Scientist: The target is a bacterial PIN domain-containing protein: MTLIFDAGAFVAAERGDRQVMALLKAELLAGRTPVTHGGVVGQIWRGGQGRQAPVARLLDGVEVVPLDDELGRHAGVLLKHTGGRDVIDAAVVLLARDGDTILTSDPGDLTALAAEADIHLDLVTV

The starting antibody Fv, numbered sequentially along each chain, is: VH: QVQLVQSGAEVKKPGSSVKVSCKASGYTSYRAAFSWVRQAPGQGLEYLGIIVLHVLITNYNEKFKGRVTITADKSTSTAYMELSSLRSEDTAVYYCARQGPQSYRDLTDEEVWGQGTMVTVSS VL: DVVMTQSPLSLPVTLGQPASISCRSSQSLVNILGNIDLYWFQQRPGQSPRRLIYKVSTRDSGVPDRFSGSGSGTDFTLKISRVEAEDVGVYYCMQLLNEQITFGQGTKLEIK

Predicted structure:
């Protein structure tokens, strides 16, 4: 069971939400490394200075999966069936397996994608 | 194939400090966590603390906070535990344990223990 | 403060018979994500501890299937379906909740 971060998780930490940092630490102490992908990093990274110190700390603690050709193609197929255009969200869902959890600020955006991918996952709102 | 080799046994006087090393060989993932557990003669296991290697985040058992310091050297895959202000009740075997990474593409969760380091505190 | 209480503390067993070890926590171990990080360790005489079970019921690689873990909330059990001579040793439960790690006192399993 893997914890997956979307952009909302990082934005919450940037705004001072201590729950996301606490979740990261708890998972790391349990020997689990939370996951995100390079597209999410591109949505949230702005140089790491000032208010982004918590974002940098989160990024140090997670595994960043490349948004490579294989993941990109799978995301594109998923979007075809949902009619959506957000490759980053589609790729976030495709990081998941059954029983995984995605930490998100807007679970509504991910619900249709998870249903289309036939992945039984939990969406935890931050 | 990961093996943990701990430094040798030590005899210490009360009031001194001890630093035990734990070197991982055969596998060099930087996403490992090293935990430290001790066992006094004839007693059960007691958690001391943990360090998460790639971020150097530590967590300590509150009983030992202020006396225990856990550090690591990522370049050598070595963790260290230092216990200060030693007392006779600190006489124990000190173990390190390493959990392998749980990555997106490798779901193997392997745990390996060192051989233990006997620390004897006597006057 | 989460306290882990094992019973029995001493468990003499006849070879080939089942064994059961209980571990109870002072509070629910279900975390905010709905997971339970409850572990079982074995320490054979003169050896380092070895993890048998993680996440309540998942066996580590190389652990015989005669070992099984179960439980929920506050009550957890390690079962050995048929005790073998190599199973002699001390068994510990351990929990991780909210950055706190706690071992039980241990259960000494021996052949009578």

Colleague: All the structures and binding effects we discuss are computed predictions, not measurements.

Scientist: Suppose VL Leu33→Tyr, in CDR-L1, is introduced. What happens to binding?

Colleague: It probably weakens. The leucine rests against the target's Leu3, Leu23 and Val124. Tyrosine keeps only Leu23 of these and adds a hydrogen bond to target Glu27. A few contacts shift elsewhere, but the likeliest reading is that the new bond does not repay the lost hydrophobic packing. Leucine stays.

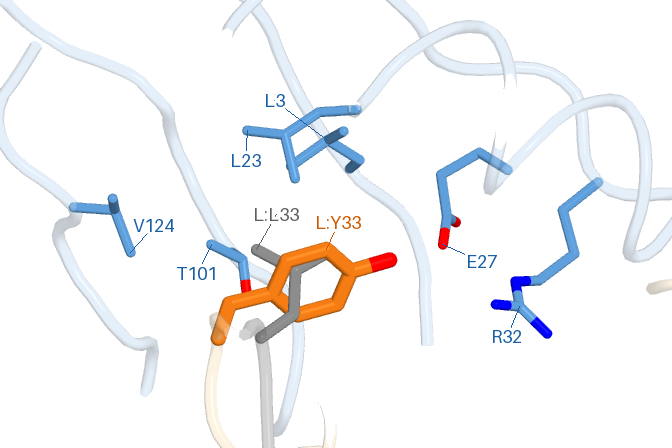
VL Leu33→Tyr, with the old side chain gray, the new one orange, and target residues including Leu3, Leu23, Glu27 and Val124 blue. In every panel, a dashed line is a polar contact in that particular model; the text counts only contacts that most of the models share.

Scientist: How would you characterise the impact of VH Asn59→Asp, in CDR-H2, on the bound state?

Colleague: The predicted bound state is strongly destabilised, so asparagine is kept. It lies against target Leu29, and a charge may be costly to bury beside that nonpolar side chain. The variant cannot be placed reliably on the target, though, so this explanation is tentative.

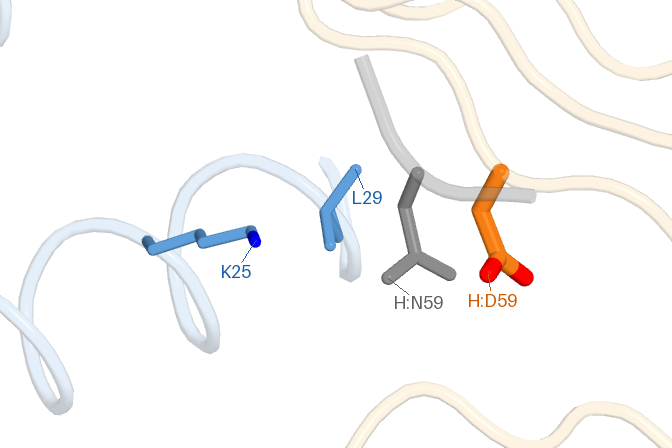
VH Asn59→Asp, with target Lys25 and Leu29.

Scientist: Does VL Glu99→Phe, in CDR-L3, tend to improve or spoil binding?

Colleague: It seems to do neither in the predictions. Glutamate touches target Lys25 and Leu29 and forms a salt bridge with the lysine. Phenylalanine gives up the bridge but touches both residues and target Ala26, while VH His54 gains a hydrogen bond to the backbone of target Gly61. The gains may simply offset the loss. The running best is unchanged.

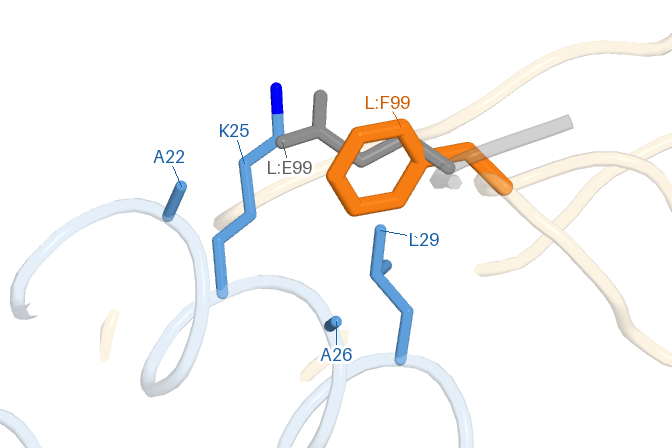
VL Glu99→Phe, with target Ala22, Lys25, Ala26 and Leu29.

Scientist: Suppose we take VL Glu99→Tyr instead. What happens then?

Colleague: Probably little change at all. Tyrosine also trades the salt bridge for a ring lying along target Lys25, Ala26 and Leu29, with small contact changes elsewhere. This stretch of helix apparently accepts either a charge partner or a broad aromatic surface. Glutamate remains.

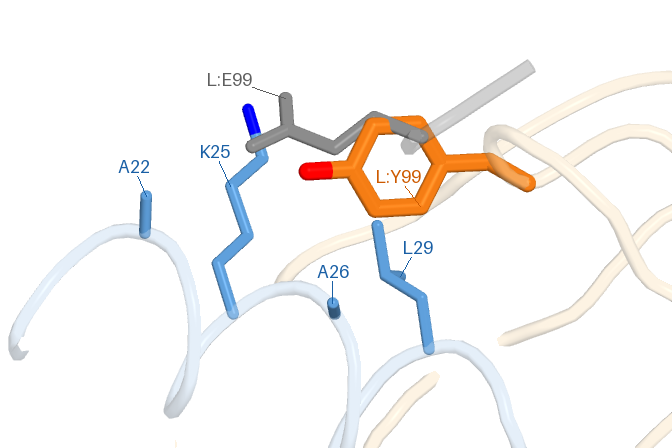
VL Glu99→Tyr, with target Ala22, Lys25, Ala26 and Leu29.

Scientist: What is the impact of VH Val52→Tyr, in CDR-H2, on the bound state?

Colleague: It is predicted to be greatly destabilised. Valine makes a compact hydrophobic contact with target Leu28, whereas the tyrosine variant has no dependable bound arrangement. The ring may be too large for the space, though there are no new contacts to confirm that. Valine stays.

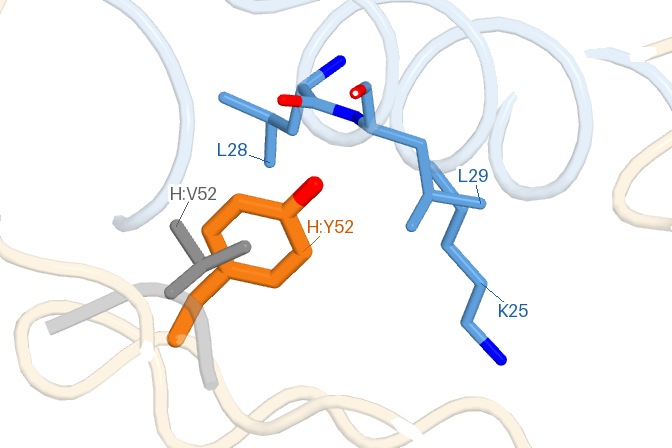
VH Val52→Tyr, with target Lys25, Leu28 and Leu29.

Scientist: Does VL Asp37→Phe, in CDR-L1, improve or spoil binding?

Colleague: It is expected to spoil it badly. Aspartate forms a salt bridge with target Arg32. Phenylalanine instead touches target Ala30, which VL Leu96 no longer reaches, and the positive VL Lys55 ends up near Arg32. Leaving the arginine without its partner and beside a like charge plausibly explains the drop. Aspartate is retained.

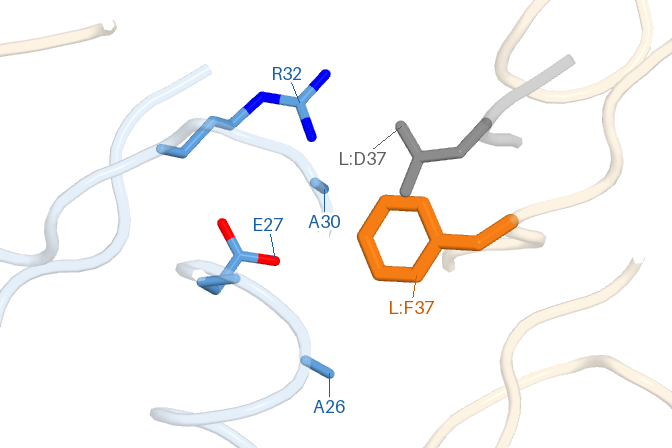
VL Asp37→Phe, with target Ala26, Glu27, Ala30 and Arg32.

Scientist: If VL Leu96→Trp goes into CDR-L3, what happens to binding?

Colleague: It is predicted to weaken, so leucine stays. Both side chains meet target Leu29 and Ala30, and the variant even gains a hydrogen bond from VH His54 to the backbone of target Gly61. The contacts do not explain this result.

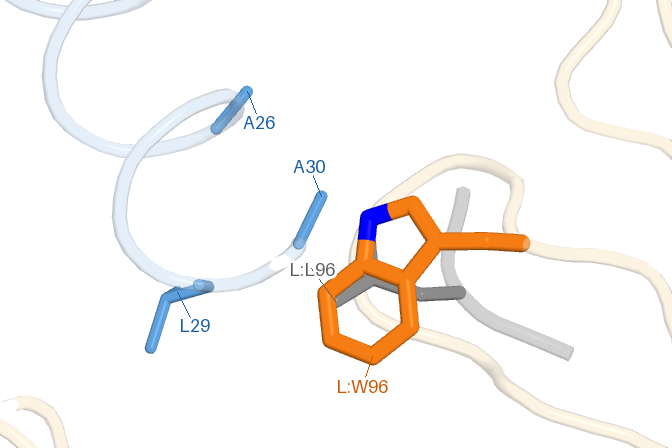
VL Leu96→Trp, with target Ala26, Leu29 and Ala30.

Scientist: How does VH Asp109→Ser, in CDR-H3, affect the bound state?

Colleague: The modelled bound state is stabilised, and this becomes the running best. Neither residue makes lasting contact with the target, but hydrogen bonds appear elsewhere in the loop. The backbone of VH Gln102 bonds to target Thr33, while VH Tyr104 bonds to the backbone of target Leu95 and, through its own backbone, to target Arg97. Serine may act indirectly, letting the loop settle differently.

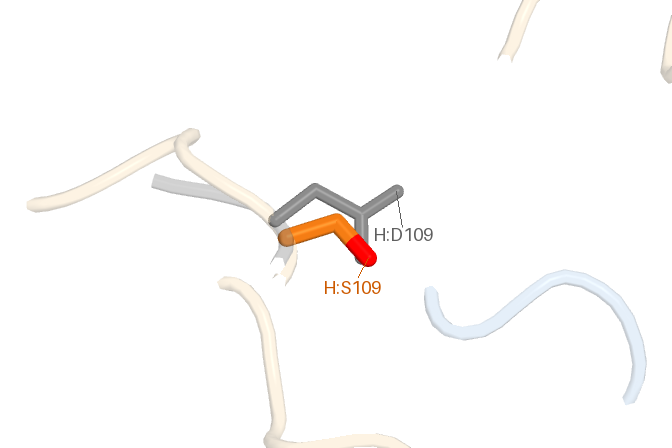
VH Asp109→Ser, with no target residue near enough to be drawn.

Scientist: With that serine carried forward, does VL Leu96→Tyr help or hurt binding?

Colleague: Neither, as far as the prediction shows. Tyrosine keeps the contacts with target Leu29 and Ala30 and adds a hydrogen bond to the backbone of target Ala26. VH Val52 now reaches Leu29 too, but VL Glu99 loses its packing against target Lys25 and Leu29. It looks like an even trade, and the hydroxyl may be why tyrosine is tolerated better than tryptophan. Leucine remains.

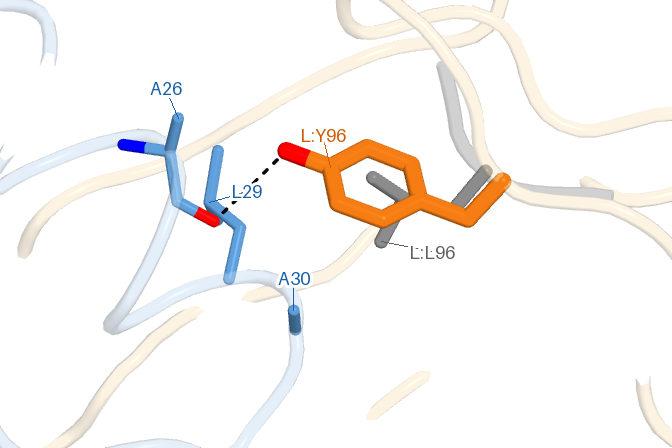
VL Leu96→Tyr, with target Ala26, Leu29 and Ala30.

Scientist: Suppose VL Asp37→Met is introduced. What becomes of binding?

Colleague: It is expected to weaken sharply, and the substitution is dropped. No trustworthy bound structure emerges. Methionine is more flexible than phenylalanine but equally unable to form the salt bridge to target Arg32, which suggests the missing charge is the shared problem.

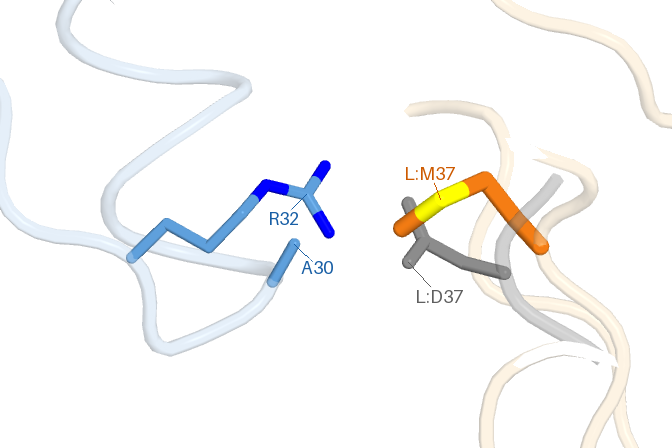
VL Asp37→Met, with the variant laid onto the earlier design's pose beside target Ala30 and Arg32.

Scientist: How would you describe the effect of VH Asn59→Ile on the bound state?

Colleague: The computed bound state is destabilised. Isoleucine keeps the contact with target Leu29 and adds Lys25, and VH Arg31 gains a salt bridge to target Glu63. However, VH Tyr104 loses its hold on target Arg97, and VH Arg105 comes close to that same positive residue. Those CDR-H3 changes may outweigh the gains. Asparagine stays.

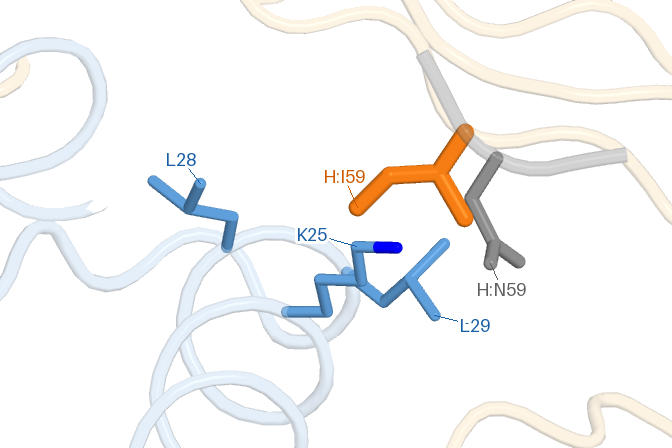
VH Asn59→Ile, with the old binder laid onto the new pose beside target Lys25, Leu28 and Leu29.

Scientist: Does VL Ile101→Phe, in CDR-L3, tend to improve or spoil binding?

Colleague: It is predicted to improve it. Isoleucine has no consistent contact with the target, while phenylalanine reaches target Leu29. The longer side chain seems to extend the hydrophobic enclosure that both chains form around that leucine. It joins VH Ser109 in the running best.

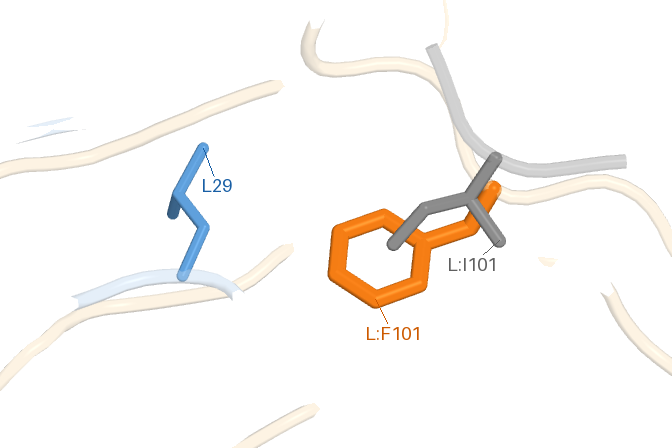
VL Ile101→Phe, with target Leu29.

Scientist: What happens to binding in a trial of VH Val52→Gln?

Colleague: It weakens in the prediction. Glutamine still touches target Leu28 and adds a hydrogen bond to its backbone, but that may not cover the cost of confining a longer, polar side chain. Together with the tyrosine result, this suggests a preference for something small and nonpolar. Valine is kept.

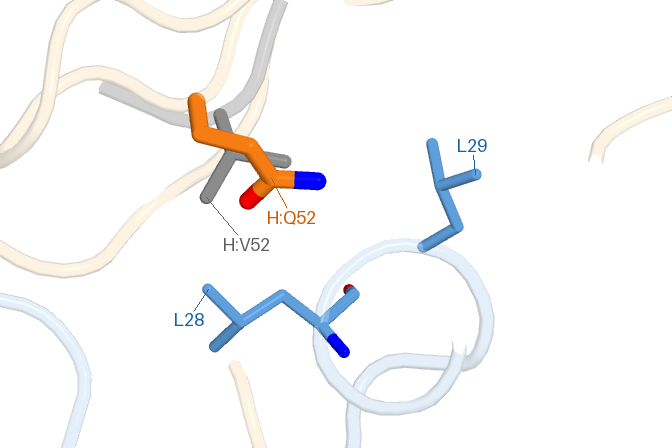
VH Val52→Gln, with target Leu28 and Leu29.

Scientist: How would you characterise the impact of VH Pro101→Leu, in CDR-H3?

Colleague: The predicted bound state is stabilised, and the substitution is carried forward. Proline only grazes target Gly31, whereas leucine sits against it. VH Gln102 also gains contact with target Arg32, and VH Asn59 now touches and hydrogen-bonds to target Lys25. Glycine's lack of a side chain may leave room for leucine, though freeing the loop from proline's constraint could also contribute.

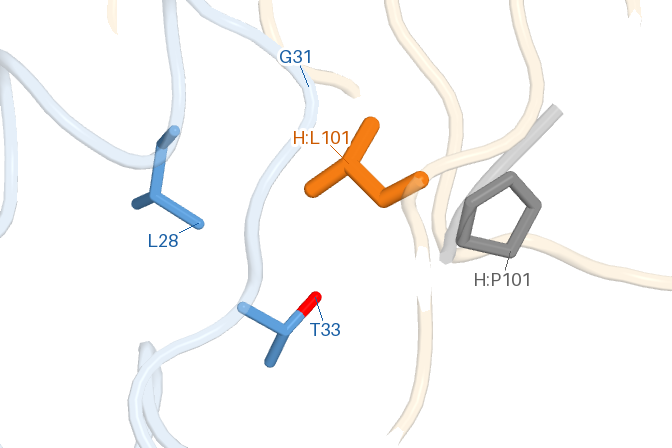
VH Pro101→Leu, with target Leu28, Gly31 and Thr33.

Scientist: Which design is best overall?

Colleague: The one combining VH Asp109→Ser, VH Pro101→Leu and VL Ile101→Phe. It is predicted to bind far better than the starting design, with a confidently modelled interface. Its sequence is: VH: QVQLVQSGAEVKKPGSSVKVSCKASGYTSYRAAFSWVRQAPGQGLEYLGIIVLHVLITNYNEKFKGRVTITADKSTSTAYMELSSLRSEDTAVYYCARQGLQSYRDLTSEEVWGQGTMVTVSS VL: DVVMTQSPLSLPVTLGQPASISCRSSQSLVNILGNIDLYWFQQRPGQSPRRLIYKVSTRDSGVPDRFSGSGSGTDFTLKISRVEAEDVGVYYCMQLLNEQFTFGQGTKLEIK

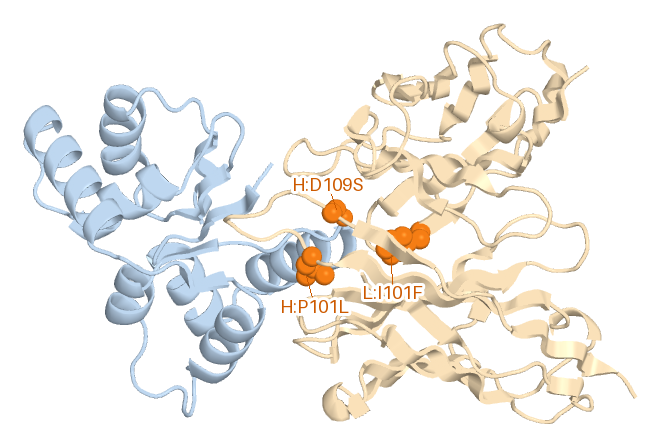
The whole final complex, with the target pale blue, the binder pale orange and the side chains that differ from the start as orange spheres.

Scientist: So what does this target want from a binder?

Colleague: The predictions favour hydrophobic cover over its helical Leu28, Leu29 and Ala30. A compact VH Val52 meets Leu28, while VH Ile50, VL Leu96 and the aromatic VL Phe101 surround Leu29. Beyond that core, they favour an aliphatic VL Leu33 against target Leu3 and Leu23, and VH Leu101 against target Gly31. VH Tyr104 covers target Val35, Val65 and Leu95, although no trial varies it, and serine is preferred to aspartate at VH 109, away from direct contact.

Among polar residues, they favour an acid at VL 37 to pair with target Arg32 and a neutral amide at VH 59 beside target Lys25. VL 99 is more forgiving, accepting glutamate, phenylalanine or tyrosine. They argue against a nonpolar replacement at VL 37, tyrosine or glutamine at VH 52, aspartate or isoleucine at VH 59, tyrosine at VL 33 and tryptophan at VL 96, even where the substitution brings an extra hydrogen bond.